# Fitting a Minibinder to Citrate Lyase Subunit Gamma

How does a small protein hold on to a surface where charged and nonpolar groups sit side by side? Covering nonpolar atoms is generally rewarding, but covering a charge strips away water that must be replaced by a suitable partner. Our target, citrate lyase subunit gamma, an acyl carrier protein from Bacillota, poses just this problem. Its site mixes helices bearing glutamate, arginine, cysteine and alanine with loops that contribute serine, aspartate and valine.

The target sequence: MEIKKKATAGTLESSDIFVQVEPNDNGIEINLTSIVYNQFGEDIERTVREVLSEFDVKRVKIQLKDRGAVECAIRARIETALRRAEGME

The starting design, a minibinder of 68 residues: SLAARKARWAKQFRQLLKARYPEFVDEFDAYVASGDAAKGQALRDKLAPKMLPGELAGFDYNLRVMQQ

Computed backbone of the complex, before any changes:
Amino acid sequence: MEIKKKATAGTLESSDIFVQVEPNDNGIEINLTSIVYNQFGEDIERTVREVLSEFDVKRVKIQLKDRGAVECAIRARIETALRRAEGME
Amino acid sequence: SLAARKARWAKQFRQLLKARYPEFVDEFDAYVASGDAAKGQALRDKLAPKMLPGELAGFDYNLRVMQQ
């Protein structure tokens, strides 16, 4: 999957995660902010990398602002953002 | 594996239900055990007016994966 444009998914609401993706020529850049970063930051980042691998994304800048989302919500928001960014132009 | 991921995600969501929506735990367990899409949709319809957006997005992801 190629990231062709900026896209977002999710919200900044409690129990959600806000995801922004955009093209990046320098490979994968992950910027994570989480209200539970000290406890789960590594787990969340691993989840991000798993989803990127599942969609064969090799070049992306992804920014995530987590407000305590469960893992399946995190996966859902990343997938939606990636699919929105795959749009043709 | 797909089976291991389904089990992990169902367990995580069940913990959310037990903590915040305990009246739906039994119905969720019945859905997971059966794999019945109609049971999943019926539960989704009951949860949608009660859940936060991120929680519902996680539930919808779980429904889709469970139907694979």

No affinity experiment lies behind what follows; structures and outcomes alike are predictions.

At the start, the binder's helix 1 sets Arg5 against the target's Glu54, Arg8 and Gln12 against Glu71, Trp9 against Glu71 and Arg75, and Leu16 against Val70. Binder residues Leu52, Pro53 and Glu55 meet the target's Ser14, Glu13 and Ser15, respectively. In the binder's helix 4, Tyr61 covers the target's Cys72, Arg75 and Ala76, while Arg64 pairs with its Glu79. Each mutant is made from the running best and compared with it.

## W9F, F13S and A42Q

Would W9F, F13S and A42Q together tighten or loosen the grip on the target? Tighten it greatly, the prediction says. In helix 1, the binder's Trp9 donates a hydrogen bond to the target's Glu71; the smaller Phe9 cannot, and lies against the target's Cys72 and Arg75. The binder's Ser13 gives up a faint touch on target Cys72, and position 42, in helix 3, has no lasting contact either way.

Elsewhere, the binder's Ala57 settles against target Arg77, while its Leu16, Pro53 and Glu55 lose their packing. A better-fitting ring at position 9 is plausible, but no substitution can be credited alone. All three are carried forward.

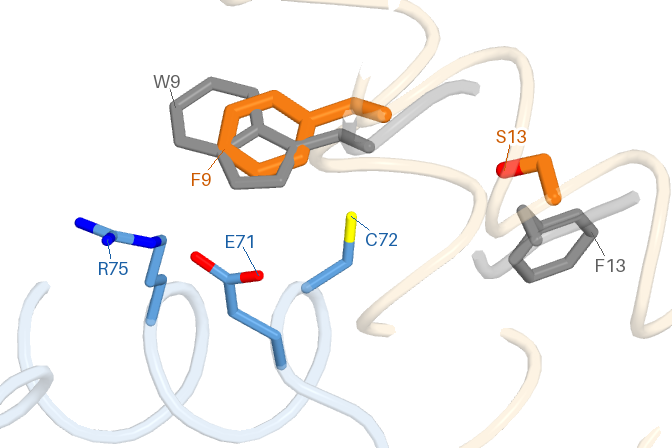
W9F and F13S with target Glu71, Cys72 and Arg75, showing old side chains in gray, new ones in orange and target residues in blue. Here and below, any dashes link polar atoms that lie close in one sampled model; some don't hold up in repeat predictions, and the text doesn't count them.

## R8Q, L52F and Y61W

In which direction do R8Q, L52F and Y61W shift affinity? Downward; predicted affinity drops steeply, and the running best stays. Beforehand, the binder's Arg8 forms a salt bridge with target Glu71, its loop residue Leu52 grazes target Ser14 and Ser15, and its Tyr61 covers the patch around target Cys72. The mutant cannot be placed reliably, so we cannot separate the lost charge from the larger rings.

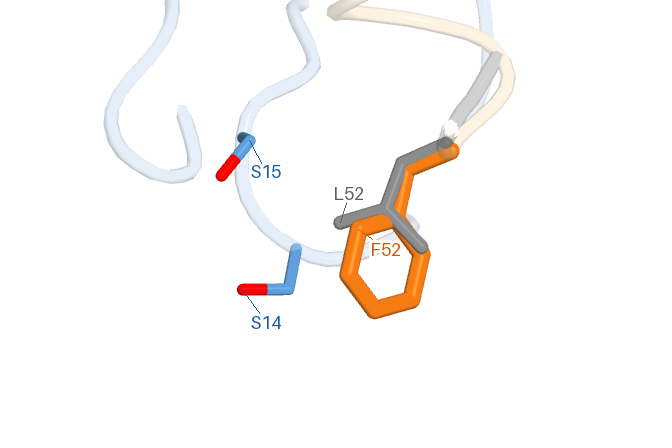
L52F beside target Ser14 and Ser15, overlaid on the earlier design's pose.

## R5E

Is the R5E mutant a stronger binder? No, it is predicted to bind about as well, and the binder keeps Arg5. That arginine pairs with the target's Glu54 but also sits near the target's positive Arg75, whereas glutamate makes no lasting contact. Perhaps losing an attraction and a repulsion together leaves the balance unchanged.

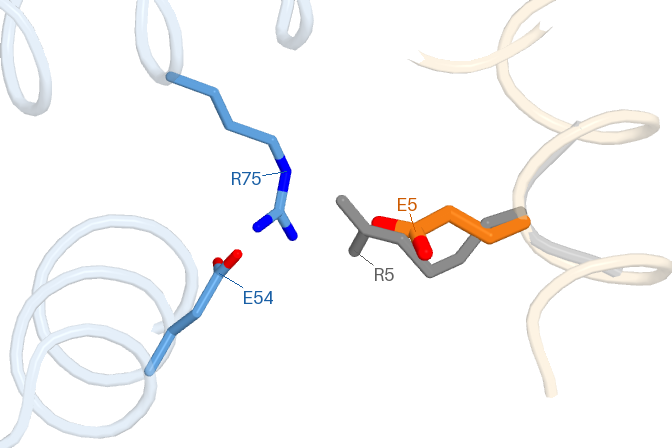
R5E with target Glu54 and Arg75.

## R5H, A57R and Y61L

With R5H, A57R and Y61L, which way does binding move, if at all? Downward: predicted binding deteriorates badly, and none is kept. The binder gives up the arginine that pairs with target Glu54, puts a long positive side chain where alanine meets target Arg77, and loses its ring over target Cys72, Arg75 and Ala76. Repulsion and poorer packing could both contribute, but no dependable bound arrangement emerges to tell us.

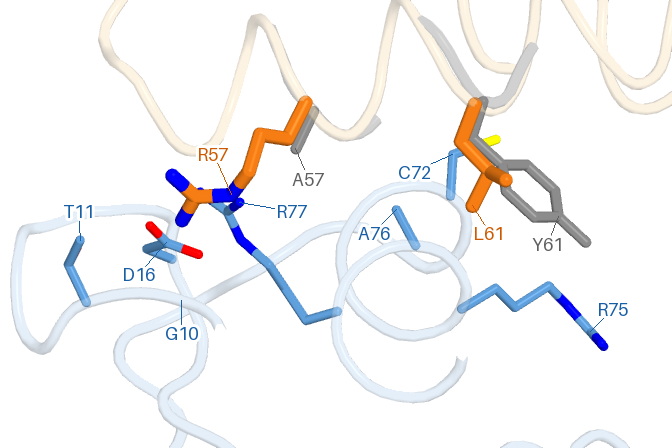
Y61L and A57R overlaid on the earlier pose, near target residues including Asp16, Cys72, Arg75, Ala76 and Arg77.

## P53K, Y61F and R64K

Could you say whether P53K, Y61F and R64K are favourable for binding? No, they are computed to be highly unfavourable, and are dropped. In the running best, binder Pro53 makes a backbone hydrogen bond to target Arg77, binder Tyr61 covers its patch, and binder Arg64 bridges to target Glu79. Keeping a ring at 61 and a charge at 64 looks conservative, yet this helix 4 mutant finds no convincing placement. Any of the three could be responsible.

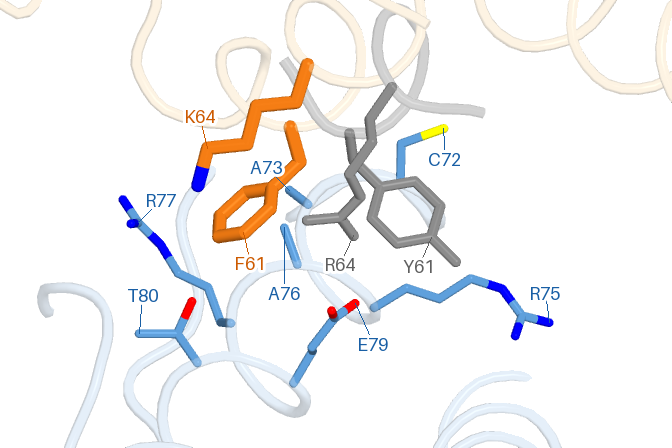
Y61F and R64K on the earlier pose, with target residues including Cys72, Arg75, Ala76 and Glu79.

## F9Y

Does F9Y make the association less stable? Yes, the modelled association becomes much less stable, so the binder keeps Phe9. Tyrosine gains a hydrogen bond to the target's Arg75 but loses the ring's packing against that residue and Cys72. The binder's Arg5 also parts from target Glu54, and its Ala57 from target Arg77. The added hydroxyl probably unseats a ring that serves better as a nonpolar surface.

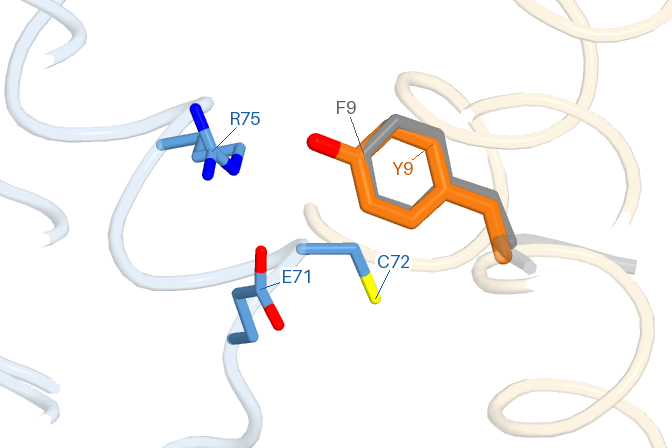
F9Y with target Glu71, Cys72 and Arg75.

## R8H, P53V and G58M

Would R8H, P53V and G58M tighten or loosen the grip? Loosen it severely, by prediction, leaving the running best unchanged. The binder's Gly58, in helix 4, just reaches the target's Cys72 and Ala73, so methionine may lack room. However, the binder's partners for target Glu71 and Arg77 change too, and the mutant's position is too uncertain to assign a cause.

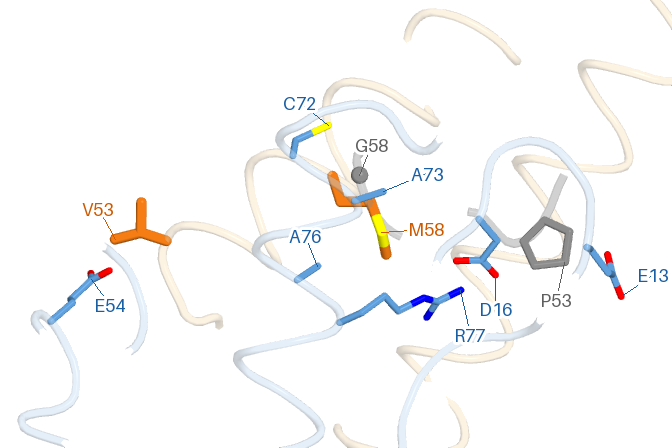
G58M and P53V with target residues including Glu13, Asp16, Cys72, Ala73 and Arg77.

## A57Q

Which way does A57Q shift affinity? Downward; computed affinity falls sharply, and alanine stays. The binder's Ala57 rests against the target's Arg77, whereas the glutamine mutant has no trustworthy bound position. Since this substitution comes alone, the loss belongs to it. A reasonable inference is that helix 4 approaches too closely here for a longer, polar side chain.

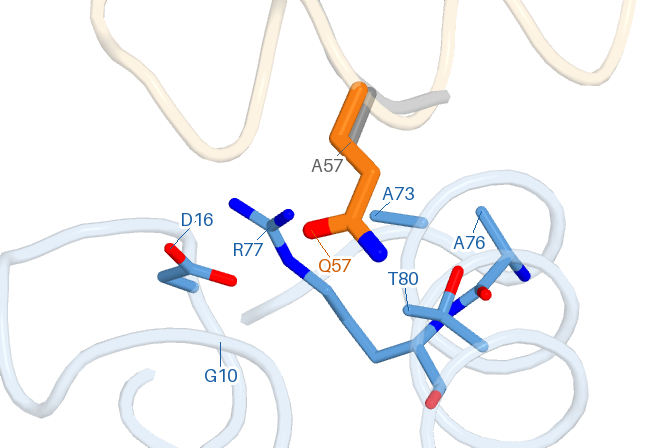
A57Q overlaid on the earlier pose, among target residues including Asp16, Ala73, Ala76 and Arg77.

## E55R

Is the E55R mutant a stronger binder? No, it is predicted to be far weaker, and is set aside. The binder's Glu55, in helix 4, only brushes the target's Ser15, yet with arginine no reliable complex emerges. So light a contact does not explain the loss, though added bulk or reversed charge might.

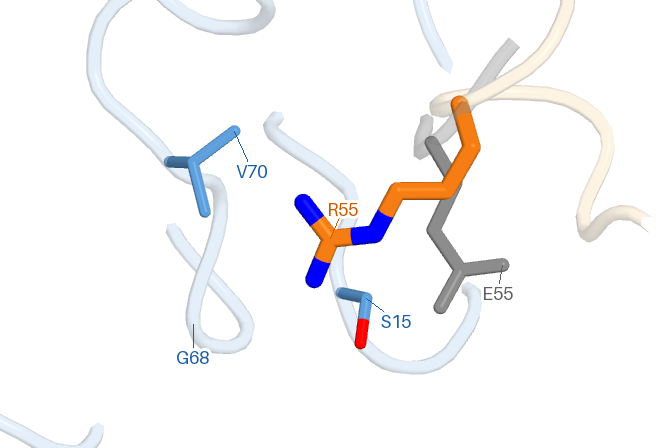
E55R on the earlier pose, with target Ser15, Gly68 and Val70.

## S13M

For S13M, what is the direction of any change in binding? Upward: predicted binding improves, and this mutant becomes the running best. Neither serine nor methionine at this helix 1 position holds a steady contact with the target, and the binder's Ala57 even loses its packing against target Arg77. The contacts offer no explanation. Methionine favours helices more than serine does, so it may steady the binder itself.

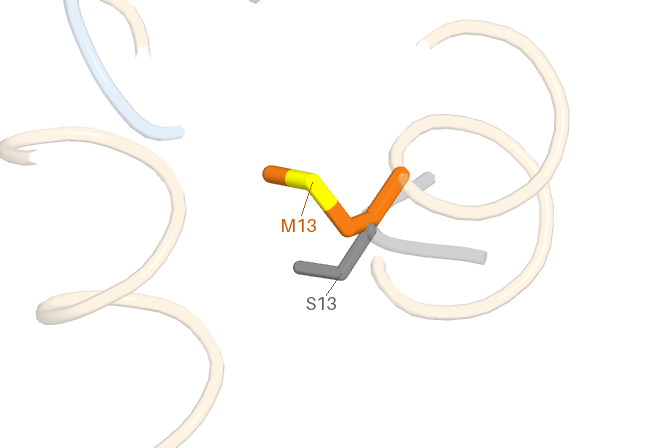
S13M, with no target residue near enough to be drawn.

## R64N

Would you call R64N a favourable change? No, it is predicted to be strongly unfavourable, so the binder keeps Arg64. The short, neutral asparagine loses the salt bridge to the target's Glu79. The binder's Tyr61 now leans on that glutamate and hydrogen-bonds to it, while its Pro53 loses the backbone hydrogen bond to target Arg77. Apparently a neutral partner for the glutamate cannot make up for these losses.

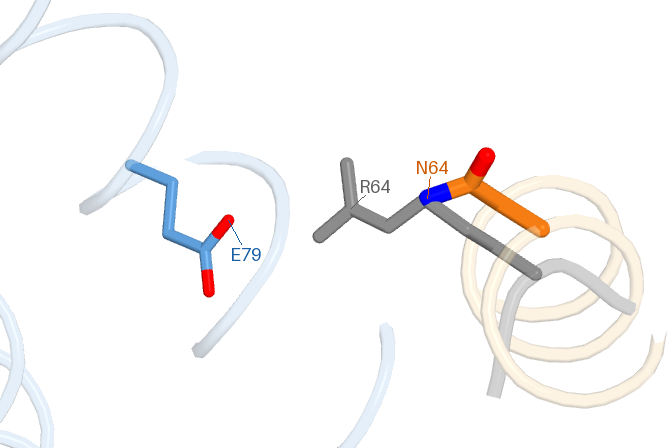
R64N with target Glu79.

## L52P

Does L52P make the association less stable? Yes, the computed association is less stable, and leucine is retained. The binder's Leu52 sits against the target's Ser14 in the running best, while proline only skims that serine and the neighbouring Ser15. Proline's shorter reach and constrained backbone may both hamper this meeting of loops.

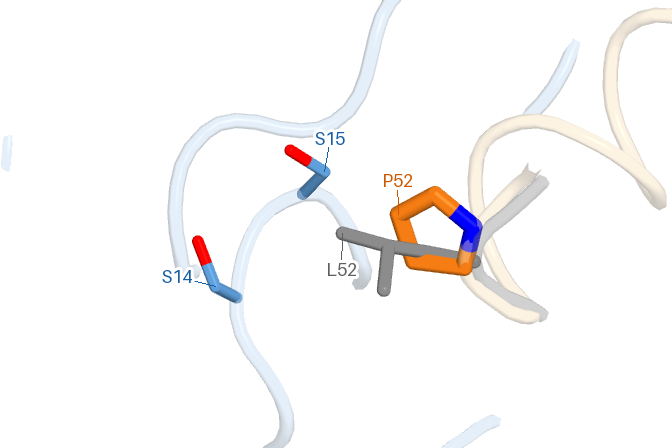
L52P with target Ser14 and Ser15.

## P53D, E55Q and Y61D

Would P53D, E55Q and Y61D tighten the hold or loosen it? Loosen it greatly, according to the prediction, so none is adopted. Beforehand, binder Pro53 bonds through its backbone to target Arg77, and binder Glu55 lightly meets target Ser15. At 61, a small charged group replaces the ring covering target Cys72, Arg75 and Ala76. That seems costly, but with no credible complex and three substitutions, it remains a suspicion.

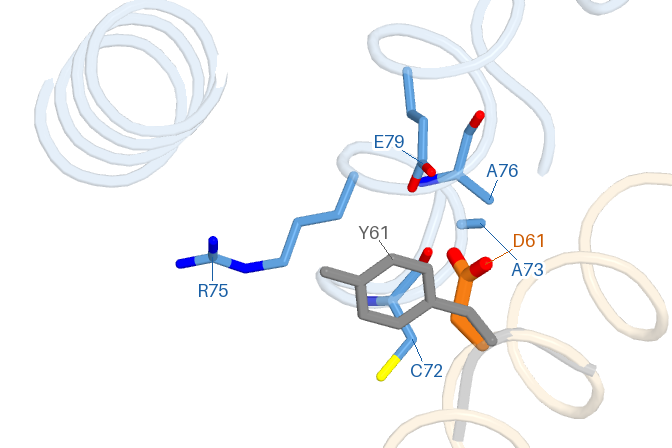
Y61D on the earlier pose, with target Cys72, Ala73, Arg75, Ala76 and Glu79.

## R8K, E55R and N62D

Where do R8K, E55R and N62D send affinity? Downward; the expected drop is large, and the running best stands. The substitutions alter the binder's salt bridge to target Glu71 and its glancing contacts with target Ser15 and Cys72, and the new contacts cannot be read with confidence. E55R is already very damaging alone, so we learn little about its companions.

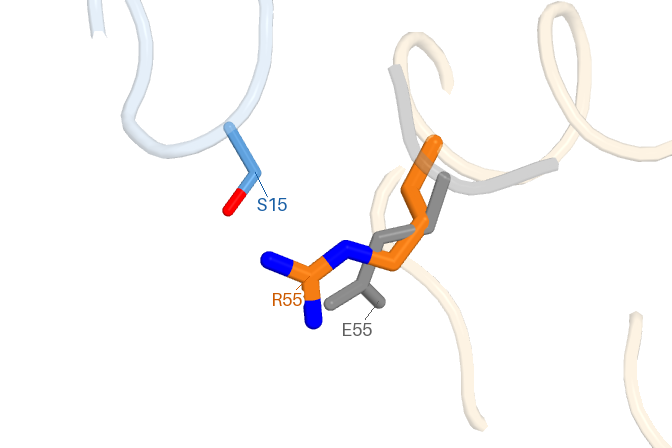
E55R beside target Ser15, overlaid on the earlier pose.

## N62F

Is the N62F mutant a stronger binder? Yes, it is predicted to be stronger, and it becomes the running best. In the binder's helix 4, both asparagine and phenylalanine make only marginal contact with the target's Cys72, so the contacts leave the gain unexplained. The ring might give that cysteine less polar surroundings or improve packing within the binder.

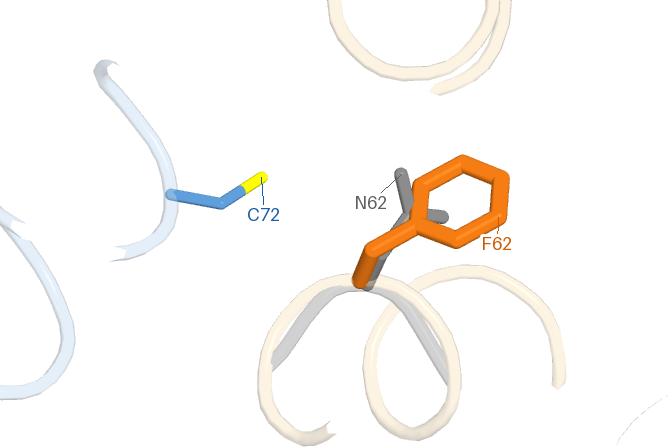
N62F with target Cys72.

## R5K

Does R5K move binding up or down? Neither; predicted binding is about the same, and the binder retains Arg5. Lysine reproduces both the salt bridge to the target's Glu54 and the closeness to its like-charged Arg75. Together with R5E, this suggests that charge here contributes little on balance.

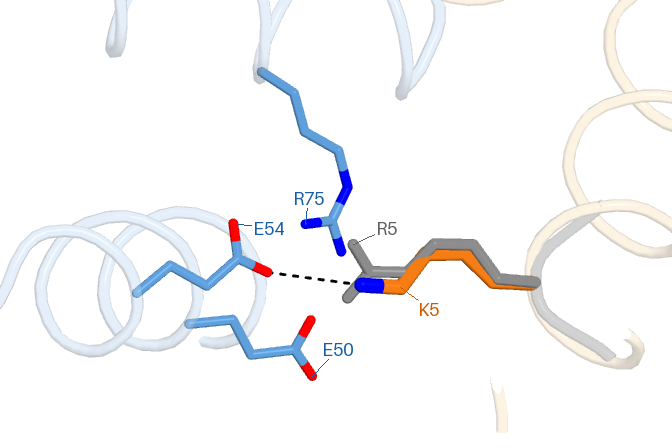
R5K with target Glu50, Glu54 and Arg75.

## R5Y, A57Y and R64K

Can you say whether R5Y, A57Y and R64K favour binding? No, the prediction is very unfavourable, and they are discarded. The binder loses the arginines that pair with target Glu54 and Glu79, and gains a large ring where alanine just reaches target Ala76 and Arg77. Crowding at 57 would agree with A57Q, but no well-defined complex is available to confirm it.

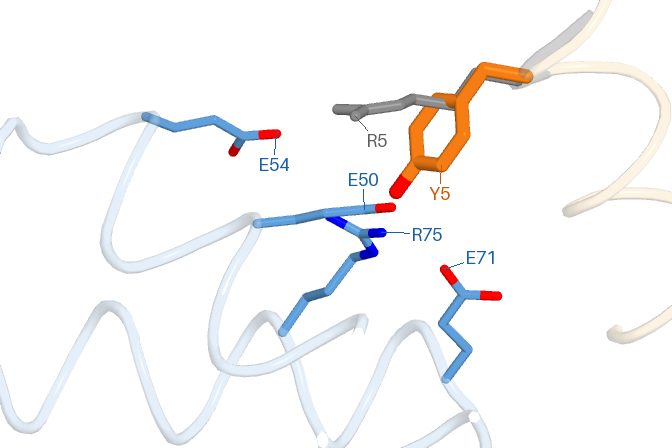
R5Y on the earlier pose, with target Glu50, Glu54, Glu71 and Arg75.

## A33K

Does A33K make the association less stable? No, predicted stability is about the same, and the running best is unchanged. Position 33 lies in the binder's helix 2, where neither alanine nor lysine steadily contacts the target. The new charge presumably stays in water.

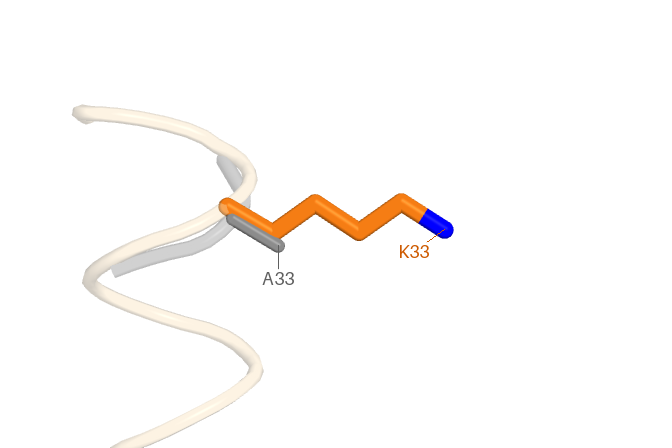
A33K, with no target residue close enough to appear.

## The design with W9F, F13M, A42Q and N62F

The overall best is the N62F mutant, which also carries Phe9, Met13 and Gln42 and is predicted to bind far better than the start.

Its sequence: SLAARKARFAKQMRQLLKARYPEFVDEFDAYVASGDAAKGQQLRDKLAPKMLPGELAGFDYFLRVMQQ

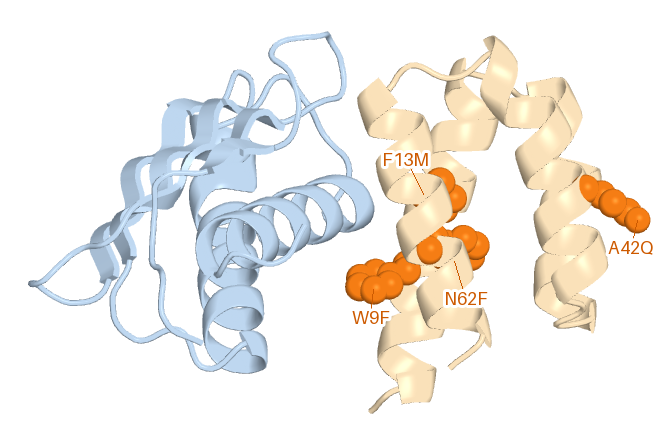
The whole final complex, with the target in pale blue, the binder in pale orange and side chains that differ from the start as orange spheres.

What, then, does this target want? In the confidently modelled final interface, the binder's helices 1 and 4 carry most of the contact. The predictions favour a nonpolar ring at binder position 9, against target Glu71, Cys72 and Arg75, and arginine at 64, paired with target Glu79. They also favour the binder's small Ala57, its Leu52 against target Ser14, and its Glu55 beside target Ser15. Nonpolar side chains at binder positions 13 and 62 help without new direct contacts, while position 5 tolerates either charge.

The binder's Arg8, paired with target Glu71, and its Tyr61, over target Cys72, Arg75 and Ala76, look worth keeping, although neither is ever substituted alone. Its Gln12 and Leu16 meet target Glu71 and Val70 but remain untested. The predictions argue against a hydroxyl on the ring at 9, proline at 52, arginine at 55, larger side chains at 57, and a short neutral residue at 64.